# Tuning a nanobody against a molybdopterin synthase sulfur carrier subunit

Target, the molybdopterin synthase sulfur carrier subunit from Hyphomicrobiales: MKIIFFAKIREIIGKEEENIAFPENVRTVNDMLSFLKEYNKIYYNVFENYDFLIACDEELVDMDYNISKTKEIAIFPPVTGG

Starting nanobody: QVKLEESGGGSVQTGGSLRLTCAASGRTSVVRGYGWFRQAPGKEREFVSGISSSGRPVGYADSVKGRFTISRDNAKNTVDLQMNSLKPEDTAIYYCAAIRFTYEGGRRELIWYWGQGTQVTVSS

The two are predicted to dock like this:
């Protein structure tokens, strides 16, 4: 699974993307977020302290979305318009 | 280019309802999601609700959960926000937004498109 970061979240994490292999019991976006919080302290900090939206294969999704066939996940803040 | 035009704003009493509509035109095939944001006087613009381009709601701000419903009409290229049980705290300019993913200089980037906003005023 490729994870892509944008804007402020990209800055905090210090990477544009990361590749992570999820266990089979990670099936939804919520499962993925929980896994990432335990995987790395930086993810824990981001998901606890910053607002974010999720897109799977460039489609905006909710937290219950099933990611079993997803190739790319984007994580980005709900930015105020410019 | 993507153009967004909001309508349906106005004044209502506390407990009333309004339905906002965002009409999308132009290159809407590149849009991957839509949202409603709002900006109250003296405050930052905040996320209200989002929806996928296929019509799946993706979230609501805690302050509007159970009262607001986002929906999409694929045939009309519209995104609506049904606002029920309105409170004075909901008074704001409401903005429609759309997102698109692109490559720029070999990097993945986001592009945000915004409407002009529509005023919602809730009196006590």
């Amino acid at each position: 699974m490729k994870i892509i970061f944008f804007a402020k979240i990209r800055e905090i994490i210090g990477k544009e993307e990361e590749n992570i292999a999820f266990p089979e019991n990670v099936r939804t976006v919520n499962d993925m977020l929980s896994f990432l919080k335990e995987y790395n302290k930086i993810y824990y900090n981001v998901f606890e302290n910053y607002d974010f939206l999720i897109a799977c294969d460039e489609e905006l999704v909710d937290m219950d979305y099933n990611i079993s066939k997803t190739k790319e996940i984007a994580i980005f803040p709900p930015v105020t318009g410019g | 280019q993507v153009k967004l035009e909001e309508s349906g704003g106005g004044s209502v009493q506390t407990g009333g309802s309004l339905r906002l509509t965002c009409a999308a035109s132009g290159r809407t095939s590149v849009v991957r999601g839509y949202g409603w944001f709002r900006q109250a006087p003296g405050k930052e613009r905040e996320f209200v609700s989002g929806i996928s381009s296929s019509g799946r709601p993706v979230g609501y701000a805690d302050s509007v959960k159970g009262r607001f419903t986002i929906s999409r009409d694929n045939a009309k290229n519209t995104v609506d926000l049904q606002m029920n049980s309105l409170k004075p705290e909901d008074t704001a300019i409401y903005y429609c937004a759309a997102i698109r993913f692109t490559y720029e200089g070999g990097r993945r980037e986001l592009i945000w498109y915004w409407g002009q906003g529509t005023q919602v005023t809730v009196s006590s």

Residues are numbered sequentially along each chain, without an antibody numbering scheme. The site on the target includes hydrophobic strand residues (Ile4, Phe6, Leu53, Ala55, Ala74, Phe76), an acidic loop (Glu58, Glu59, Leu60, Val61, Asp62, Asp64) and the tail from Pro78 onward, along with Arg10 and Glu72. The binder's CDR1 and CDR2 face the acidic loop, CDR3 lies over the strands, and framework residues meet the tail.

All structures and binding outcomes here are computed, and none has been measured. Each round is compared with the reference, the best design up to that point.

## Round 1: Gly33Tyr

Is binding gained or reduced with Gly33Tyr in CDR1?

Result: Sharply reduced, in the prediction. The binder's Gly33 only grazes target Leu60, and with tyrosine there is no reliable model of the complex. Glycine has no side chain, so a large ring may simply not fit. The mutation is dropped.

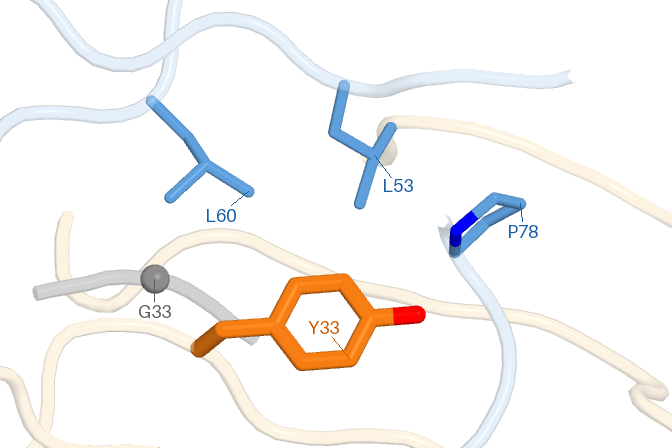
Gly33Tyr near target Leu53, Leu60 and Pro78, with the old residue gray, the new one orange and the target's residues blue. Here and below, any dashes link polar atoms that lie close in one sampled model; the text counts only contacts that most of the models share.

## Round 2: Arg32Tyr and Val58Trp

Can you say whether Arg32Tyr in CDR1 and Val58Trp in CDR2 together raise binding?

Result: They don't; they lower predicted binding greatly. In the reference, Arg32 forms a salt bridge with target Glu58 and a backbone hydrogen bond with Leu60, while Val58 rests against target Leu60, Val61 and Asp62. The mutant has no dependable pose. Either ring could crowd this loop, but their effects cannot be separated, and both are discarded.

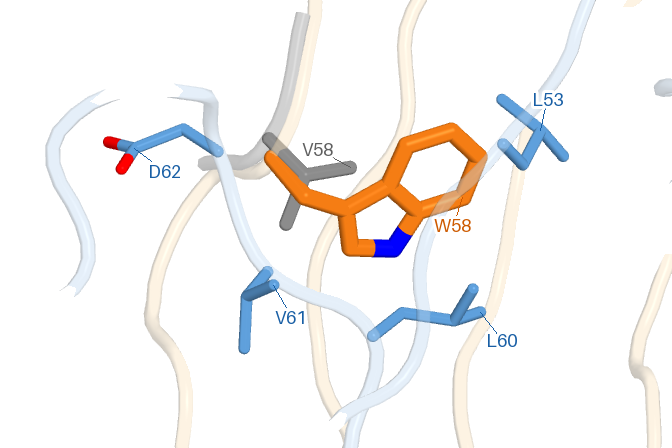
Val58Trp with target Leu53, Leu60, Val61 and Asp62.

## Round 3: Ile99Leu

Does Ile99Leu in CDR3 disrupt the binder's association with the target?

Result: No, association is predicted to be promoted. Ile99 packs against target Phe76, and leucine reaches Leu60 as well. Branching farther from the backbone may suit this hydrophobic patch better. Elsewhere, the binder's Arg32 moves its salt bridge from Glu58 to Glu59, Ser54 loses a hydrogen bond to Glu59, and Phe101 leaves Phe6. This design becomes the reference.

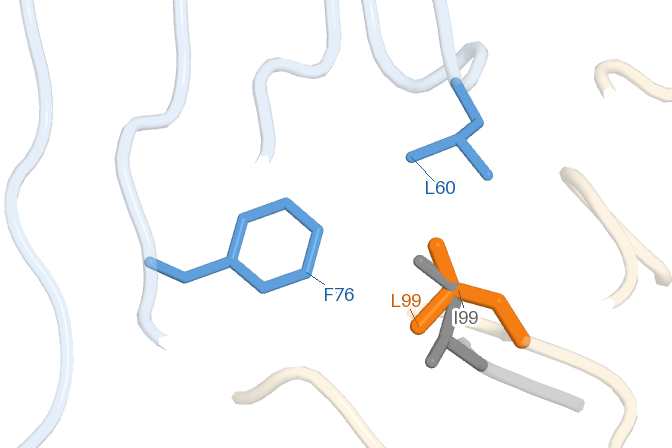
Ile99Leu with target Leu60 and Phe76.

## Round 4: Arg107Tyr

Briefly, what does Arg107Tyr in CDR3 do to binding?

Result: It has no appreciable predicted effect. Arg107 pairs with target Glu16 but also sits near the positive Arg10. Tyrosine removes both the attraction and the repulsion, which may cancel, and hardly meets Glu16. The reference keeps arginine.

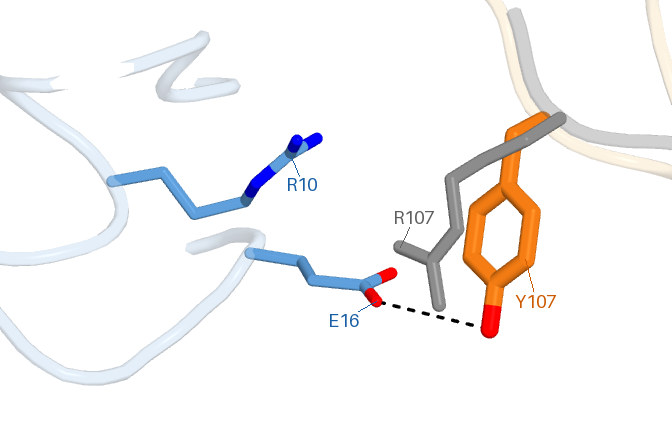
Arg107Tyr with target Arg10 and Glu16.

## Round 5: Val58Leu

Would Val58Leu in CDR2 strengthen how the binder grips the target?

Result: No, it greatly weakens the modelled grip. Leucine still touches target Leu60 and Val61 but loses Asp62. The binder's Arg32 also loses its salt bridge to Glu59 and its backbone bond to Leu60, and new packing on target Phe6 and Val79 does not compensate. Leucine's different branching may unsettle the fit along the acidic loop. Valine stays.

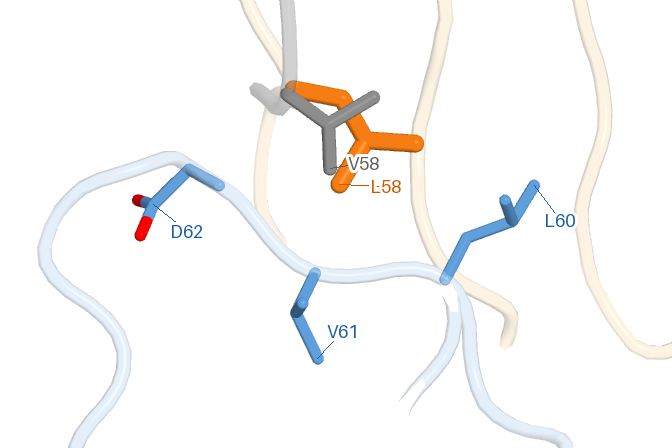
Val58Leu with target Leu60, Val61 and Asp62.

## Round 6: Phe101Asn

Is it true that Phe101Asn in CDR3 would leave binding unaffected?

Result: No, binding is expected to drop. The phenyl ring covers target Ala55, Glu58 and Ala74, whereas asparagine offers only a hydrogen bond to Glu58. That polar contact seems a poor exchange for burying nonpolar surface, and the mutation is not kept.

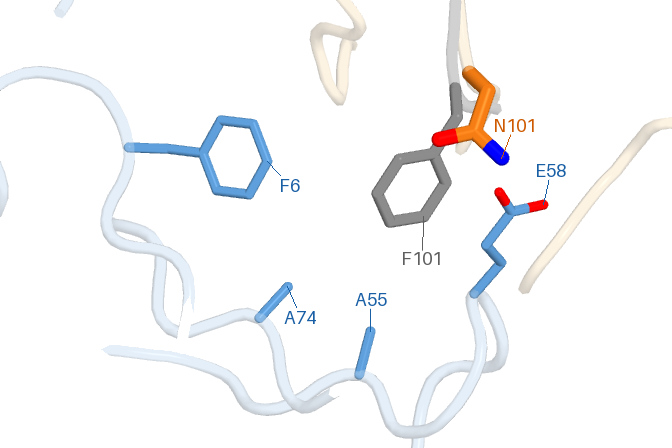
Phe101Asn with target Phe6, Ala55, Glu58 and Ala74.

## Round 7: Pro57Leu and Leu110Ala

Is binding gained or reduced with Pro57Leu in CDR2 plus Leu110Ala in CDR3?

Result: Reduced, by the computed estimate. Position 57 skims target Asp62 with either residue, and Ala110 still touches target Phe6 and Phe76, though with less bulk. Among other shifts, the binder's Ser53 loses its hydrogen bond to Glu59, and Val58 loses Asp62. Thinner packing or the loss of proline's rigidity could be responsible. Neither mutation goes forward.

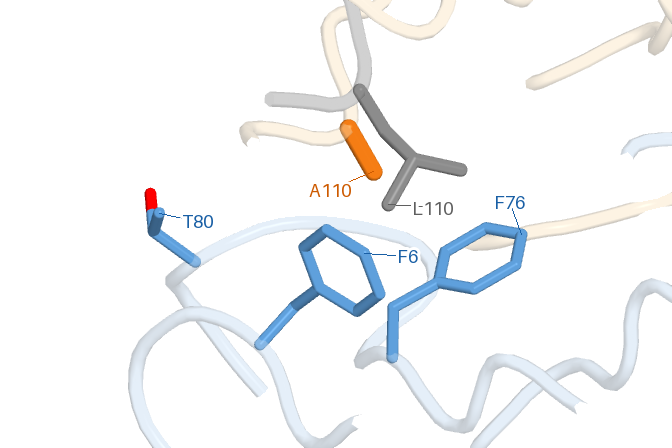
Leu110Ala with target Phe6, Phe76 and Thr80.

## Round 8: Trp112Tyr

Can you say whether Trp112Tyr in CDR3 raises binding?

Result: It doesn't; predicted binding falls steeply. In the current reference, Trp112 lies against target Leu53 and donates a hydrogen bond to the backbone of Pro78. Tyrosine gives up both and touches Val79 instead. Its smaller ring probably cannot span the strand and tail as the indole does. Tryptophan stays.

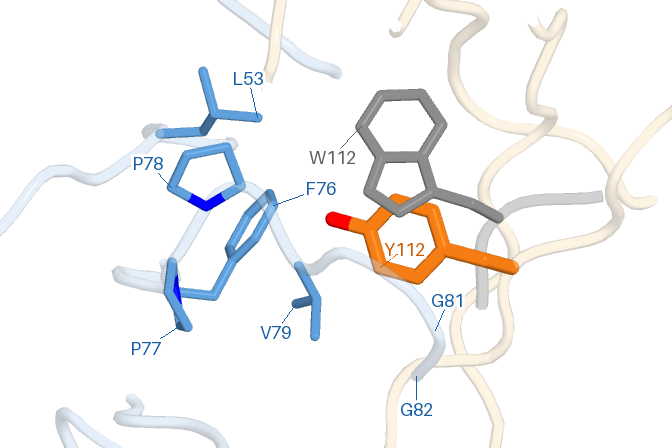
Trp112Tyr with target Leu53, Phe76, Pro78 and Val79.

## Round 9: Arg32Ser

Does Arg32Ser in CDR1 disrupt association with the target?

Result: No, the modelling has it promoting association. Serine gives up arginine's packing and its salt bridge to target Glu59, but keeps the backbone bond to Leu60 and adds a hydrogen bond to the backbone of Glu58. The binder's Phe101 also regains Phe6. A short polar side chain appears to suit this loop better than a long, flexible charge. This is the new reference.

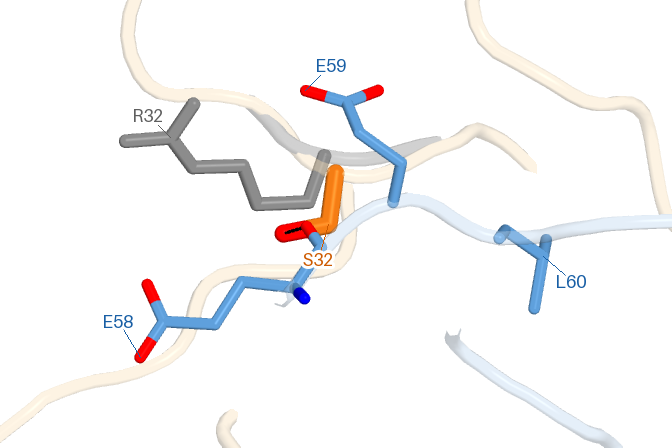
Arg32Ser with target Glu58, Glu59 and Leu60.

## Round 10: Leu99Lys

In brief, how does Leu99Lys in CDR3 affect binding?

Result: It severely impairs predicted binding. Leu99 sits against target Phe76, and with lysine no trustworthy pose emerges. Burying a charge on this hydrophobic surface is likely to be costly, however acidic the nearby loop. Leucine is retained.

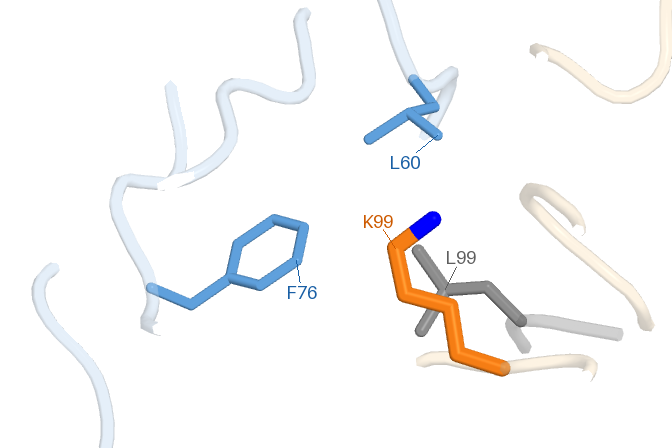
Leu99Lys with target Leu60 and Phe76.

## Round 11: Val58Ile

Would Val58Ile in CDR2 tighten the binder's grip?

Result: No, computed binding stays roughly where it was. Isoleucine preserves the contacts with target Leu60, Val61 and Asp62. Like valine, and unlike leucine, it branches at the beta carbon, which may be what this position prefers. The binder's Ser52 and Ser54 gain contacts with Glu59, while Trp112 gains Phe76 and loses its bond to Pro78, so that bond alone seems not to explain round 8. The reference is unchanged.

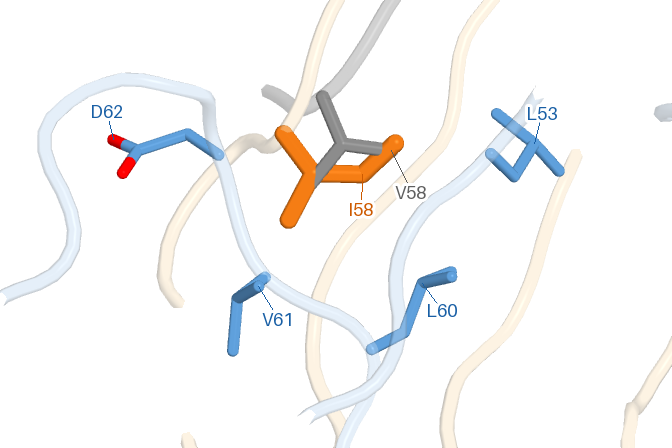
Val58Ile with target Leu53, Leu60, Val61 and Asp62.

## Round 12: Arg56Asn

Is it true that Arg56Asn in CDR2 would leave binding unaffected?

Result: Yes, it is predicted to be essentially unaffected. Arg56 packs against target Asp62 and forms a salt bridge with it, while asparagine scarcely reaches it. The bridge apparently adds little, as is common for charge pairs exposed to water. The mutation is not adopted.

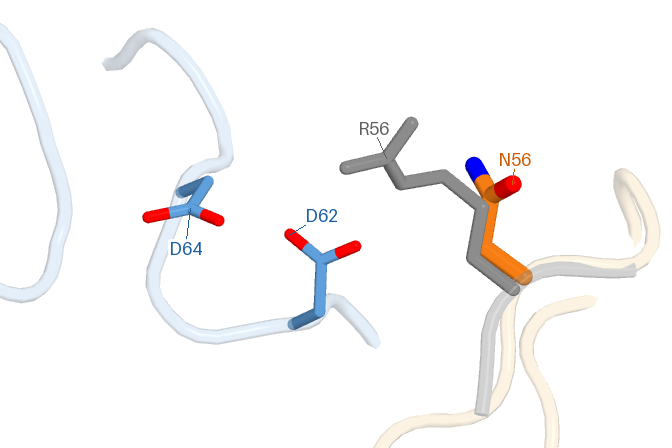
Arg56Asn with target Asp62 and Asp64.

## Round 13: Ser52Asp

Is binding gained or reduced with Ser52Asp in CDR2?

Result: Greatly reduced, according to the model. Ser52 only brushes target Leu60 in the reference, but aspartate puts a negative charge beside target Glu59. Repulsion is the likely cause, and the binder's Trp112 also loses its bond to Pro78. An added backbone hydrogen bond from Ser53 to Glu59 does not make up for this. Serine stays.

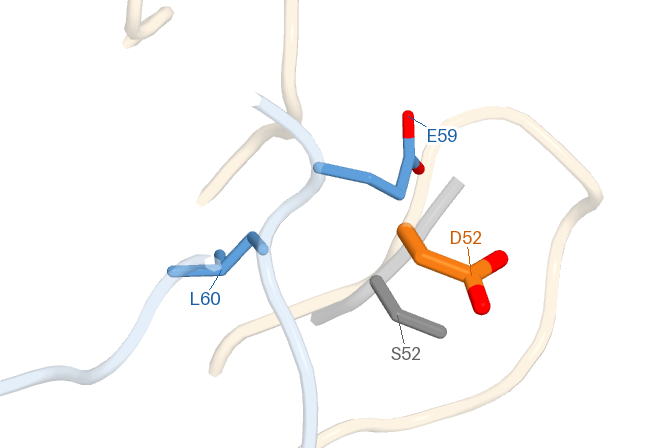
Ser52Asp with target Glu59 and Leu60.

## Round 14: Val58Leu and Phe101Asp

Can you say whether Val58Leu in CDR2 with Phe101Asp in CDR3 raises binding?

Result: It doesn't; it lowers predicted binding. This time Leu58 keeps all of valine's partners. Asp101 touches only target Glu58, abandoning Phe6, Ala55 and Ala74. The binder's Arg108 loses its salt bridge to Glu58, although Tyr103 gains contacts with Glu58 and Glu72. Either mutation could contribute, and the contacts do not explain why this drop is milder than with Val58Leu alone on an earlier reference. Both are dropped.

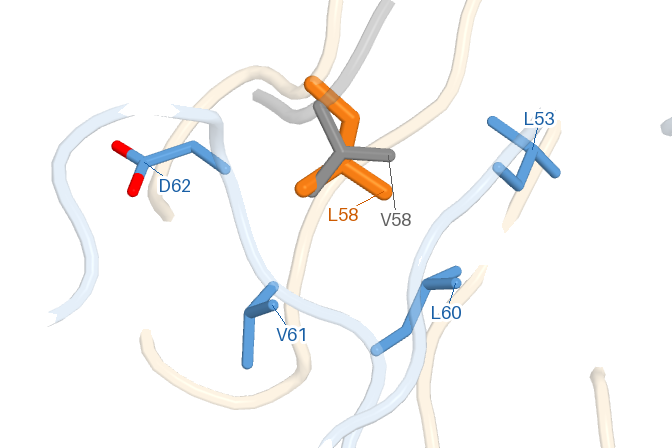
Val58Leu with target Leu53, Leu60, Val61 and Asp62.

## Round 15: Ser53Thr and Glu109Asp

Do Ser53Thr in CDR2 and Glu109Asp in CDR3 disrupt association with the target?

Result: No, together they are predicted to promote it. Threonine keeps serine's hydrogen bond to target Glu59, and position 109 just grazes target Phe6 before and after. The contacts do not account for the gain, and neither mutation can be credited alone. Both enter the reference.

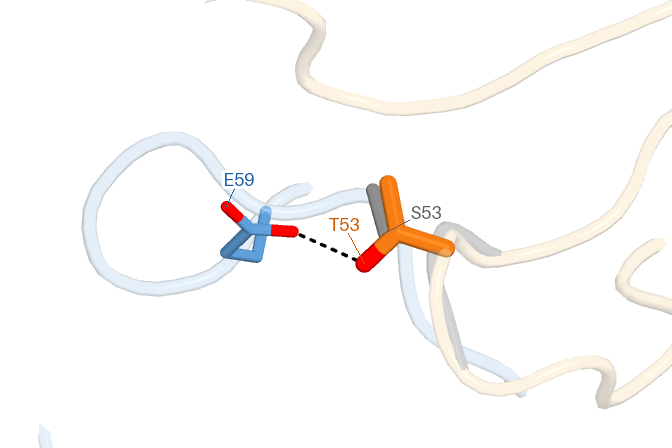
Ser53Thr with target Glu59.

## Round 16: Gly33Tyr and Arg56Tyr

Briefly, what do Gly33Tyr in CDR1 and Arg56Tyr in CDR2 do to binding?

Result: They impair it heavily in the prediction. The mutations replace a glycine beside target Leu60 and an arginine paired with target Asp62, and no reliable pose remains. Gly33Tyr did the same alone in round 1, so it is the likelier cause, and Arg56Tyr cannot be judged. Neither is kept.

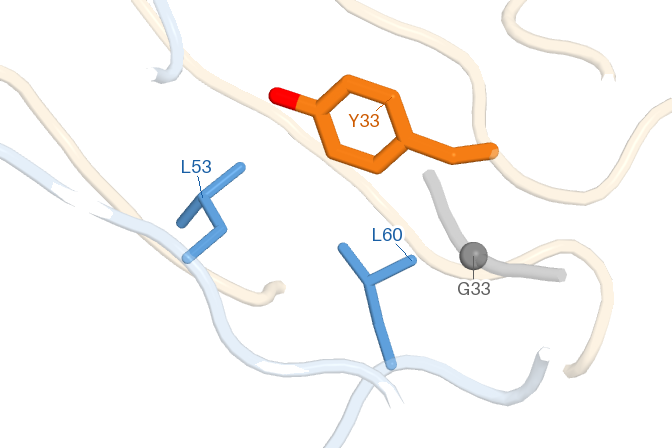
Gly33Tyr with target Leu53 and Leu60.

## Round 17: Leu99Ala

Would Leu99Ala in CDR3 strengthen the binder's hold on the target?

Result: No, it weakens the predicted hold. Leucine packs against target Phe76, while alanine makes no consistent contact with the target. A methyl group is presumably too short to fill the space. The reference keeps leucine.

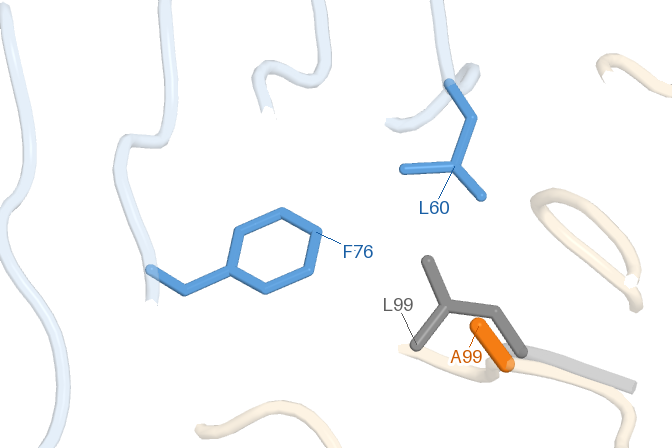
Leu99Ala with target Leu60 and Phe76.

## The best design

The best design comes from round 15 and carries Arg32Ser, Ser53Thr, Ile99Leu and Glu109Asp. Its interface is modelled with confidence, and it is predicted to bind far better than the starting nanobody.

Final sequence: QVKLEESGGGSVQTGGSLRLTCAASGRTSVVSGYGWFRQAPGKEREFVSGISTSGRPVGYADSVKGRFTISRDNAKNTVDLQMNSLKPEDTAIYYCAALRFTYEGGRRDLIWYWGQGTQVTVSS

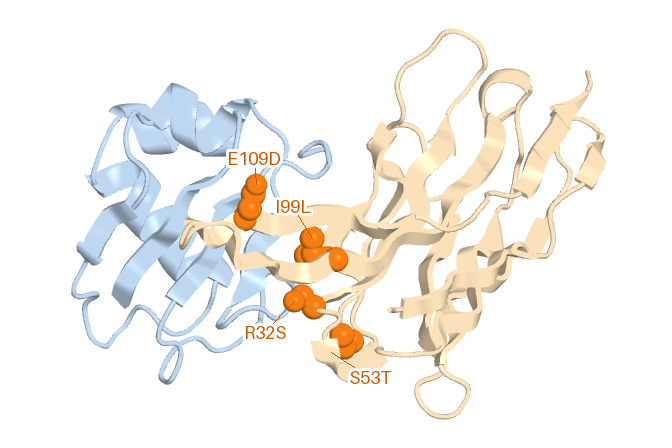
The whole final complex, with the target pale blue, the binder pale orange and side chains that differ from the start as orange spheres.

## What this target wants

On the target's hydrophobic strands, the predictions favor well-fitted nonpolar side chains: the binder's Leu99 against Phe76, Phe101 over Ala55 and Ala74, and Trp112 between Leu53 and Pro78. Leu110 and the framework's Phe37 and Phe47 extend this packing, though none was tested alone.

Along the target's acidic loop, they favor small, neutral hydrogen-bonding residues, with the binder's Ser32 at the backbone of Glu58 and Thr53 at Glu59, the latter introduced together with Asp109. Binder position 58 does best with a beta-branched valine or isoleucine against Leu60, Val61 and Asp62. Salt bridges from binder positions 32, 56 and 107 appear dispensable.

The predictions argue against a bulky residue in place of the binder's Gly33, a negative charge at 52, leucine at 58, a charged or tiny side chain at 99, a small polar one at 101, and a smaller ring at 112.